Designing a minibinder for an ESAT-6-like protein

The target is an ESAT-6-like protein from Actinomycetes.

Target sequence: MRYEVDSVEVTQTAVRMRATIAAVEAEVSSMMGQLTALQSSWSGAASSAFAALAQEWKATQTQVETNLTNITEALDQVASEYASVEDLAVQTFSGS

Starting binder: DDDDDDDDDDDDREDRRERLRELARELIRLAEREVRIWVRMQREAFLRFLLELREEARRDSDADPRAIDEIDDLIRRARRALR

A model of the two together, with the target as the first chain:
């Protein structure tokens, strides 16, 4: 008993993926805001370290987000091709 | 013996559907694995950032002790929220 992967499952995967990314990004953004509010409480050395570490972290975030965007776009494209193949099959049965 | 050319077209469509199904399965597995890896990487990178910042604050003799407590709160939050 095996059911078929369909465009709904592909679409739901993309939705779950985007929701997970958004939740993690929102949590990290909130924590970064708290760190920025603390920055005035540190001396020059600690403040400079924060700025350097934050910039390195931000650059890493941008690269990783690009990879995930490529995967979500691939999911969307597969869902579209899946629907197109299903439409062609329906037309074939109807036109016979 | 008769010529059954039309049956070959139906087989080709079925083969395309099967190949698309396999692609979809593999892409779903990839997507779920990559998101899980990404979440783990975010947690580990942000925790390392916080731990390094805490060490810099500890080395700063002028640092407000409350700043270290706030960083400790954020470390606990990051462990809880990014699991």
């Amino acid at each position: 008993m095996r059911y078929e992967v369909d465009s709904v499952e592909v679409t739901q995967t993309a939705v779950r993926m985007r929701a997970t990314i958004a939740a993690v990004e929102a949590e990290v953004s909130s924590m970064m805001g708290q760190l920025t509010a603390l920055q005035s409480s540190w001396s020059g050395a600690a403040s400079s370290a924060f700025a350097a570490l934050a910039q390195e972290w931000k650059a890493t975030q941008t690269q990783v987000e690009t990879n995930l965007t490529n995967i979500t776009e691939a999911l969307d494209q597969v869902a579209s091709e899946y629907a197109s193949v299903e439409d062609l099959a329906v037309q074939t049965f109807s036109g016979s | 013996d008769d010529d059954d050319d039309d049956d070959d077209d139906d087989d080709d469509r079925e083969d395309r559907r099967e190949r698309l199904r396999e692609l979809a399965r593999e892409l779903i597995r990839l997507a779920e694995r990559e998101v899980r890896i990404w979440v783990r990487m975010q947690r580990e990178a942000f925790l390392r950032f916080l731990l390094e910042l805490r060490e810099e604050a500890r080395r700063d003799s002028d640092a407000d002790p409350r700043a270290i407590d706030e960083i400790d709160d954020l470390i606990r939050r990051a462990r809880r929220a990014l699991r």

All structures and binding effects here are model predictions, not experimental findings.

1. Problem: The starting design is the first parent. Its Ile28 packs against target Glu9, Val10 and Thr13, and its Ala81 against target Glu27. Is tyrosine in place of Ile28, with valine in place of Ala81, predicted to be neutral for binding? Solution: No, it is highly detrimental. Val81 keeps its contact, but Tyr28 retains only Thr13. The ring may fit this patch poorly, though the two substitutions cannot be separated.

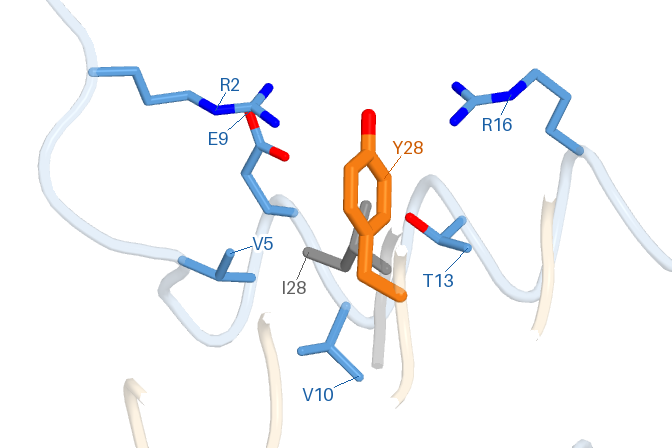
Tyrosine (orange) in place of binder Ile28 (gray), with target residues including Glu9, Val10 and Thr13 in blue. Here and below, any dashes link polar atoms that lie close in one sampled model; the text counts only contacts that most of the models share.

2. Problem: Binder Glu34 touches target Ile71, while binder Arg77 forms a salt bridge with target Glu27, hydrogen-bonds to Ser30 and Gln34, and touches Met31. Does arginine in place of Glu34, with glutamate in place of Arg77, sacrifice predicted binding strength? Solution: Yes, it does. Arg34 still meets Ile71, but Glu77 keeps only Met31. Placing a negative charge near target Glu27 is a plausible cost.

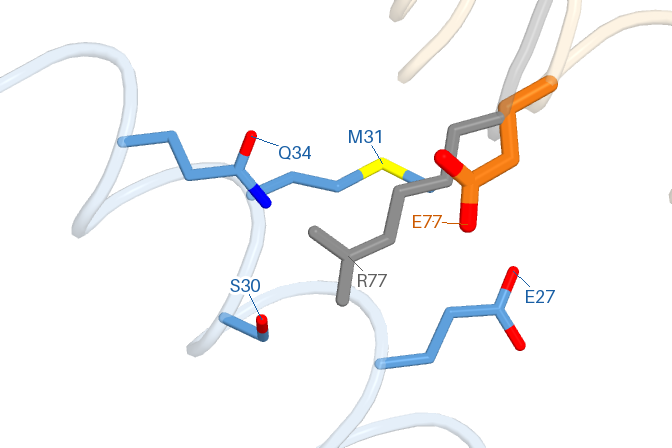
Glutamate in place of binder Arg77, near target Glu27, Ser30, Met31 and Gln34.

3. Problem: Binder Glu52 lies against target Leu53, and the binder's own Leu53 against target Trp42 and Phe50. With tyrosine in place of Glu52 and methionine in place of Leu53, is predicted binding tighter or looser than the parent's? Solution: Looser. Tyr52 shifts to target Ala49, and Met53 trades Phe50 for Ala46. Branched leucine may fill this aromatic pocket better.

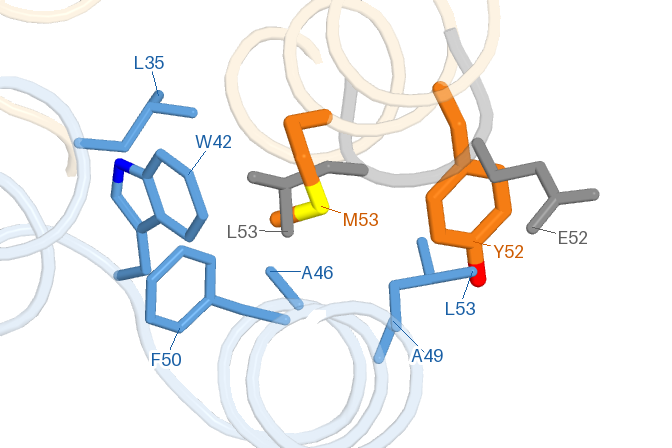
Tyrosine and methionine in place of binder Glu52 and Leu53, near target Trp42, Ala46, Ala49 and Phe50.

4. Problem: Binder Arg21 forms a salt bridge with target Glu4, and binder Phe49 nestles among target Met32, Leu35, Phe50 and Leu53. Is phenylalanine in place of Arg21, with leucine in place of Phe49, neutral in the model? Solution: No, it is very harmful. Phe21 gives up the bridge and touches target Tyr82, while Leu49 reaches only Leu53. The smaller side chain probably leaves a hydrophobic pocket underfilled.

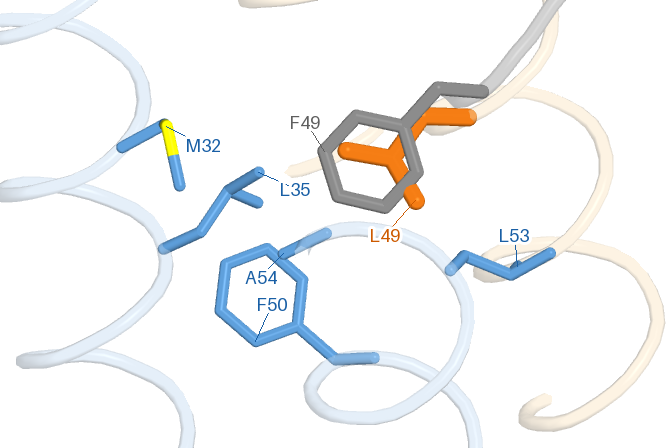
Leucine in place of binder Phe49, among target Met32, Leu35, Phe50 and Leu53.

5. Problem: Binder Arg13 has no lasting target contact, and binder Glu56 touches target Ala49. Does leucine in place of each sacrifice predicted strength? Solution: No, strength is about preserved. Leu13 gains target Leu88 and Ala89, while Leu56 only grazes Ala46 and Ala49. Binder Arg77 also loses its salt bridge, so gains and losses may cancel.

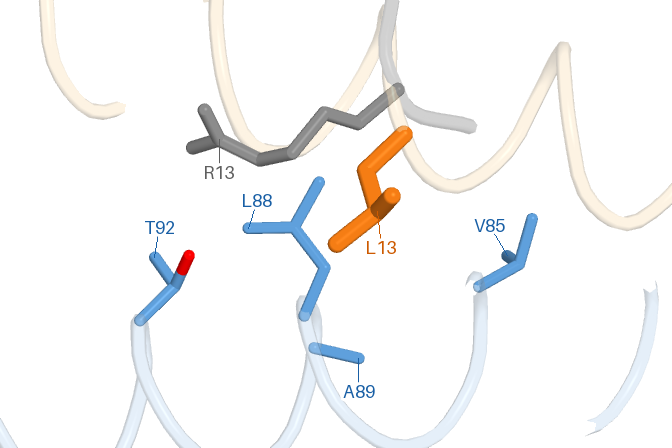
Leucine in place of binder Arg13, near target Val85, Leu88 and Ala89.

6. Problem: Binder Ala31 brushes target Thr13, Met17, Ile71 and Leu75, and binder Val35 rests on target Met17 and Thr20. Does tyrosine in place of Ala31, with phenylalanine in place of Val35, make a tighter or a looser predicted binder? Solution: Looser. Both rings gain contacts, including target Ile71, but binder Leu20, Leu23 and Leu27 each lose one. The added bulk may lever the helix away from the target.

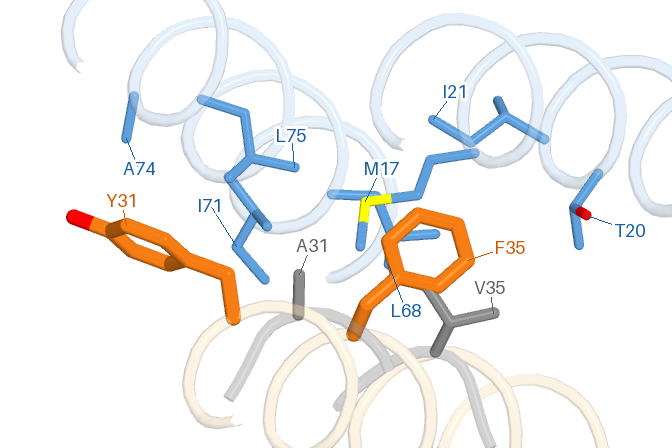
Tyrosine and phenylalanine in place of binder Ala31 and Val35, near target Met17, Thr20, Ile71 and Leu75.

7. Problem: Binder Val35 packs against target Met17 and Thr20, and binder Val39 skims target Thr20 and Val24. Is asparagine in place of Val35, with alanine in place of Val39, expected to leave binding unchanged? Solution: No, it is detrimental. Asn35 hydrogen-bonds to Thr20 but loses Met17, and Ala39 has no steady contact. A polar bond seems poor compensation for snug nonpolar packing.

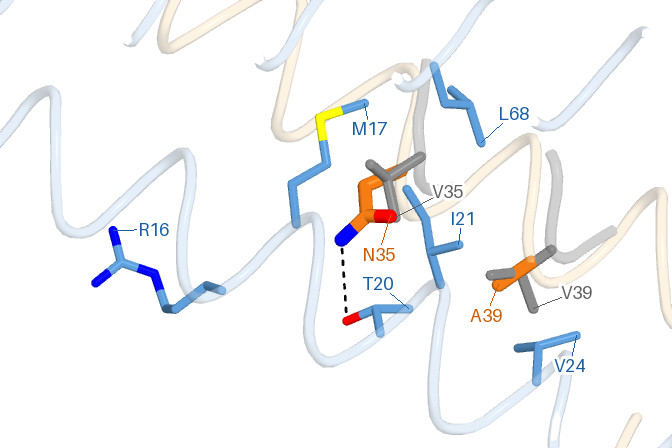
Asparagine and alanine in place of binder Val35 and Val39, near target Met17, Thr20 and Val24.

8. Problem: Binder Gln42 touches target Val24 and hydrogen-bonds to Gln61, while binder Phe46 covers target Val28, Met31, Met32 and Trp57. Does histidine in place of Gln42, with leucine in place of Phe46, cost predicted strength? Solution: Yes, a great deal. His42 touches Val24 and Trp57 without the hydrogen bond, and Leu46 loses Val28 and Met32. Histidine may sit badly in these nonpolar surroundings, but neither substitution is tested alone.

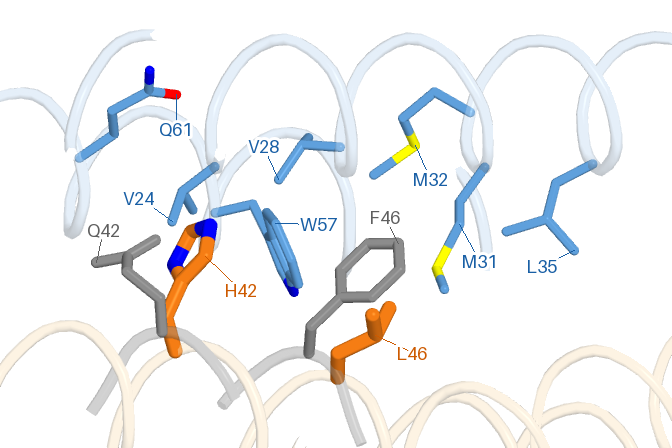
Histidine and leucine in place of binder Gln42 and Phe46, near target Val24, Val28, Met32, Trp57 and Gln61.

9. Problem: Binder Glu32 forms a salt bridge with target Arg16, and binder Ala78 touches target Met31. With tryptophan in place of Glu32 and isoleucine in place of Ala78, is modelled binding tighter or looser? Solution: Looser. Trp32 lies across target Thr13, Arg16 and Met17, and Ile78 still meets only Met31. The lost charge pair or crowding could be responsible.

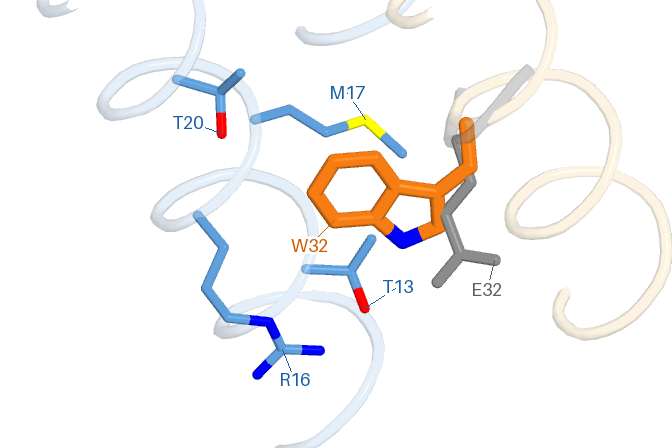
Tryptophan in place of binder Glu32, near target Thr13, Arg16 and Met17.

10. Problem: Binder Leu23 touches target Val78, and binder Ala57 has no steady partner. Is arginine in place of Leu23, with valine in place of Ala57, a neutral change in the prediction? Solution: No, it is beneficial, and this mutant becomes the parent. Arg23 forms a salt bridge with target Glu81, and Val57 reaches target Trp42. Either may help, since each matches its partner's chemistry.

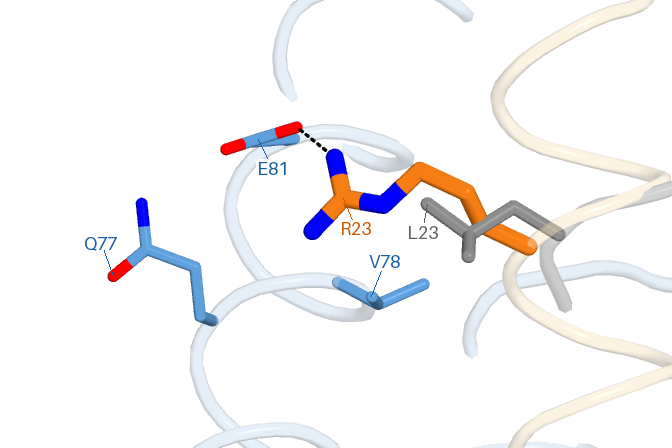
Arginine in place of binder Leu23, near target Val78 and Glu81.

11. Problem: In the new parent, Arg21 only grazes target Val5 and Tyr82, and Ala67 grazes target Ser41. Does aspartate in place of Arg21, with serine in place of Ala67, sacrifice predicted strength? Solution: No, strength improves, and both are carried forward. Asp21 hydrogen-bonds to Tyr82, and Ser67 to target Ser41 and Trp42. Short polar groups seem to suit these edges. Binder Arg43 also replaces Arg77 as the salt-bridge partner of target Glu27.

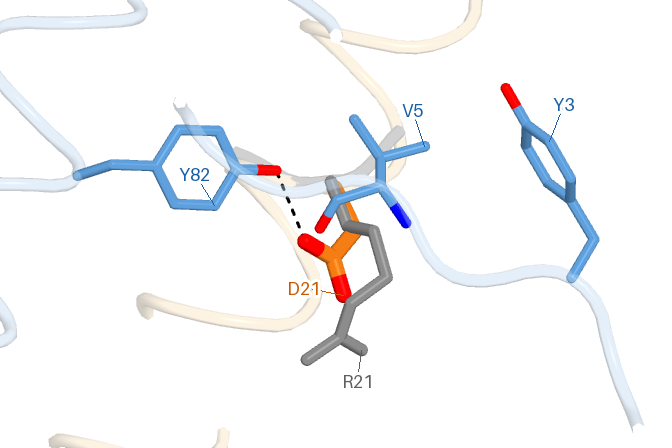
Aspartate in place of binder Arg21, near target Tyr3, Val5 and Tyr82.

12. Problem: Binder Arg25 now makes no regular target contact, and binder Ala31 touches target Met17. Does tyrosine in place of Arg25, with leucine in place of Ala31, give tighter or looser predicted binding? Solution: Looser. Tyr25 finds no partner, while Leu31 adds target Ile71 and Leu75. As with tyrosine at 31, extra contacts may reflect too little room.

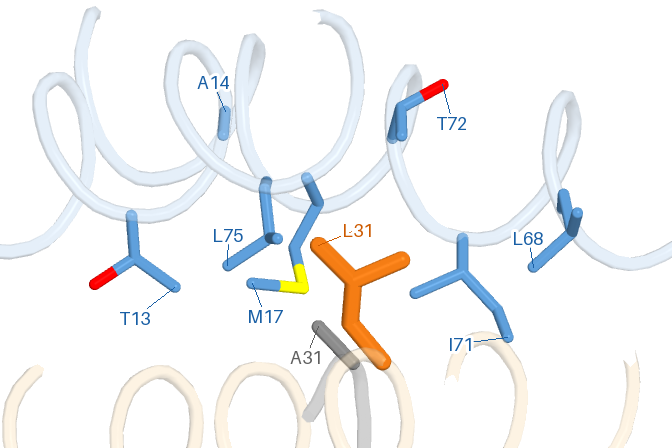
Leucine in place of binder Ala31, near target Met17, Ile71 and Leu75.

13. Problem: Binder Arg17 touches target Tyr82 and pairs with Glu86, while binder Phe46 covers target Val28, Met31, Met32 and Trp57. Is phenylalanine in place of Arg17, with glutamine in place of Phe46, predicted to be neutral? Solution: Yes, roughly. Phe17 packs against target Tyr82 and Val85, and Gln46 keeps only Met31 and Trp57. Gains around position 17 may offset that loss, but the result cautions against blaming mutant 8 on Leu46 alone. The parent stays.

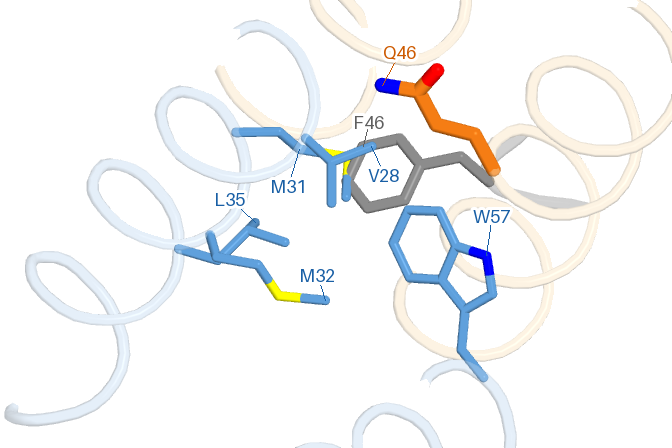
Glutamine in place of binder Phe46, near target Val28, Met31, Met32 and Trp57.

14. Problem: Binder Ala31 touches target Met17, and binder Glu70 touches target Leu38. Does isoleucine in place of Ala31, with aspartate in place of Glu70, give up computed strength? Solution: Yes. Asp70 keeps Leu38, and Ile31 adds target Ile71 and Leu75. Three larger residues at 31 have now appeared in poorer mutants, suggesting a tight space, though each came with another substitution.

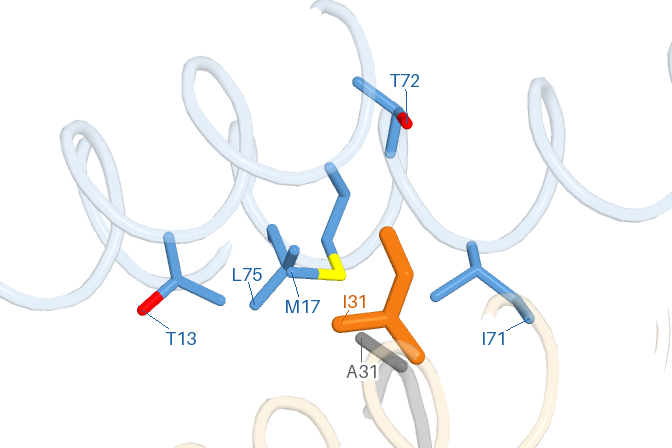
Isoleucine in place of binder Ala31, near target Met17, Ile71 and Leu75.

15. Problem: Binder Ser67 hydrogen-bonds to target Ser41 and Trp42, and binder Glu70 rests on target Leu38. With asparagine in place of Ser67 and arginine in place of Glu70, is binding tighter or looser? Solution: Neither; predicted affinity is close to the parent's. Asn67 bonds only to Ser41 but still touches Trp42, and Arg70 keeps Leu38. Charge at 70 seems unimportant, perhaps because the contact is nonpolar.

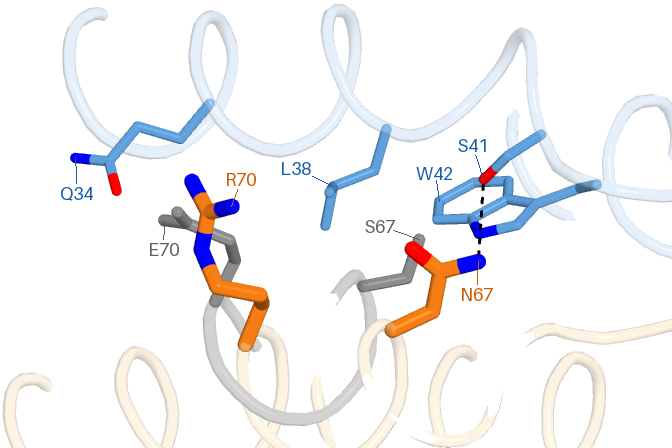
Asparagine and arginine in place of binder Ser67 and Glu70, near target Leu38, Ser41 and Trp42.

16. Problem: Binder Trp38 spans target Ile21, Val24, Glu25, Val64 and Leu68, and binder Gln42 now touches target Trp57. Is leucine in place of each neutral for modelled binding? Solution: No, it is beneficial, and this mutant becomes the parent. Leu38 meets target Val64, Asn67 and Leu68, while Leu42 meets Ile21, Val24, Trp57 and Val64. Binder Met41 also gains contacts, although Ser67 loses its bond to target Ser41. Two leucines seem to share this hydrophobic groove better than tryptophan and glutamine.

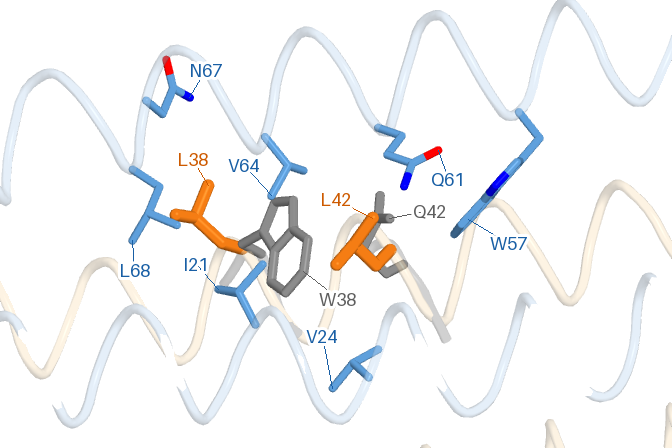
Leucines in place of binder Trp38 and Gln42, among target Ile21, Val24, Trp57, Val64 and Leu68.

17. Problem: Binder Ile28 packs against target Glu9, Val10 and Thr13, and binder Arg59 has no steady contact. Does valine in place of Ile28, with lysine in place of Arg59, sacrifice predicted strength? Solution: No, it is about preserved, and the parent stays. Val28 loses only Glu9, and Lys59 remains unengaged. A compact branched residue appears sufficient at 28.

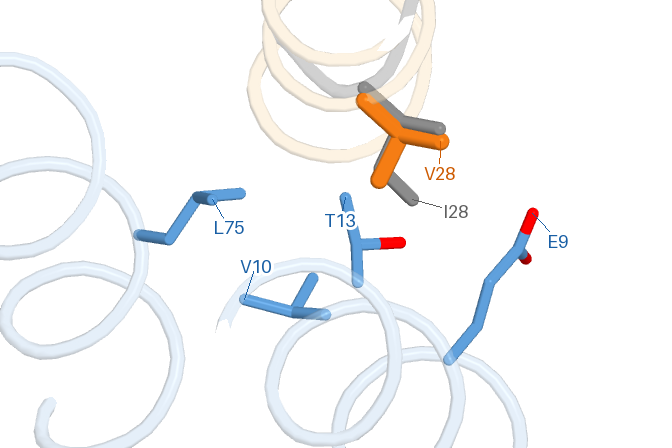
Valine in place of binder Ile28, near target Glu9, Val10 and Thr13.

18. Problem: Binder Ile28 has those same partners, and binder Glu70 touches target Leu38. Does valine in place of each make a tighter or a looser binder? Solution: Neither; predicted affinity roughly matches the parent's. Val28 holds only target Val10, and Val70 keeps Leu38. Both positions seem tolerant of a small nonpolar residue.

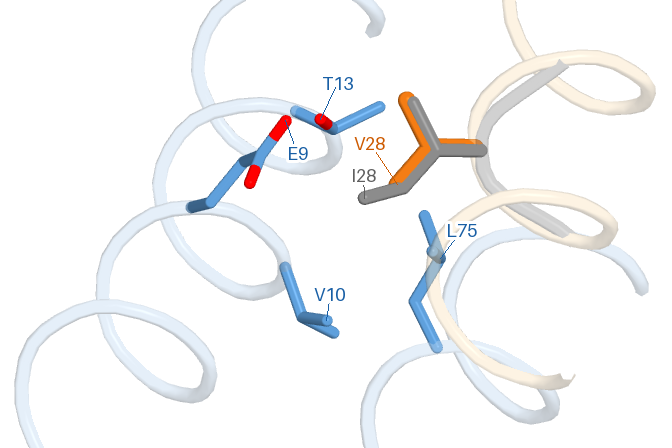
Valine in place of binder Ile28, beside target Glu9, Val10, Thr13 and Leu75.

The best design overall is mutant 16, carrying Asp21, Arg23, Leu38, Leu42, Val57 and Ser67. It is predicted to bind far better than the start, with a confidently modelled interface.

Final binder: DDDDDDDDDDDDREDRRERLDERARELIRLAEREVRILVRMLREAFLRFLLELREEVRRDSDADPRSIDEIDDLIRRARRALR

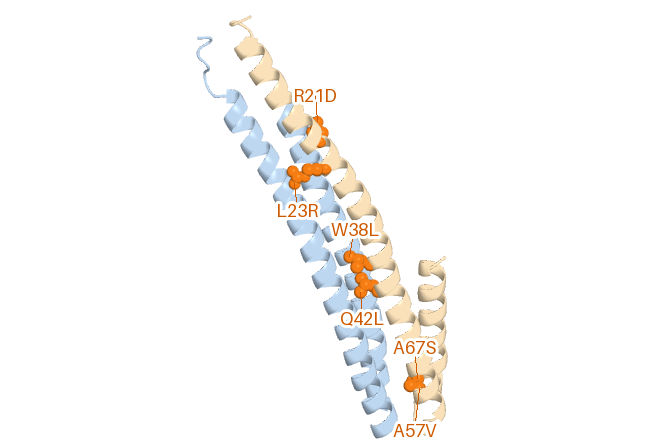
The final complex, with the target pale blue, the binder pale orange and side chains that differ from the start as orange spheres.

The predictions favor a long hydrophobic stripe on the binder's first helix, sized to fit the target. That means a compact branched residue at 28, alanine at 31, valine at 35, and leucines at 38 and 42 in the groove around target Val24, Trp57 and Val64. Further along, binder Phe49 and Leu53 pack around target Phe50, and Val57 meets target Trp42. Binder Phe46 packs broadly too, though it appears replaceable.

At the edges, the predictions favor matched polar partners: binder Asp21 for target Tyr82, Arg23 for target Glu81, Ser67 for target Trp42, and an arginine near target Glu27. They argue against bulk at binder 28, 31 and 35, a polar residue at 35, a smaller one at 49, removing the acid at 32, and adding one at 77. Because substitutions came in pairs, each of these preferences is an inference.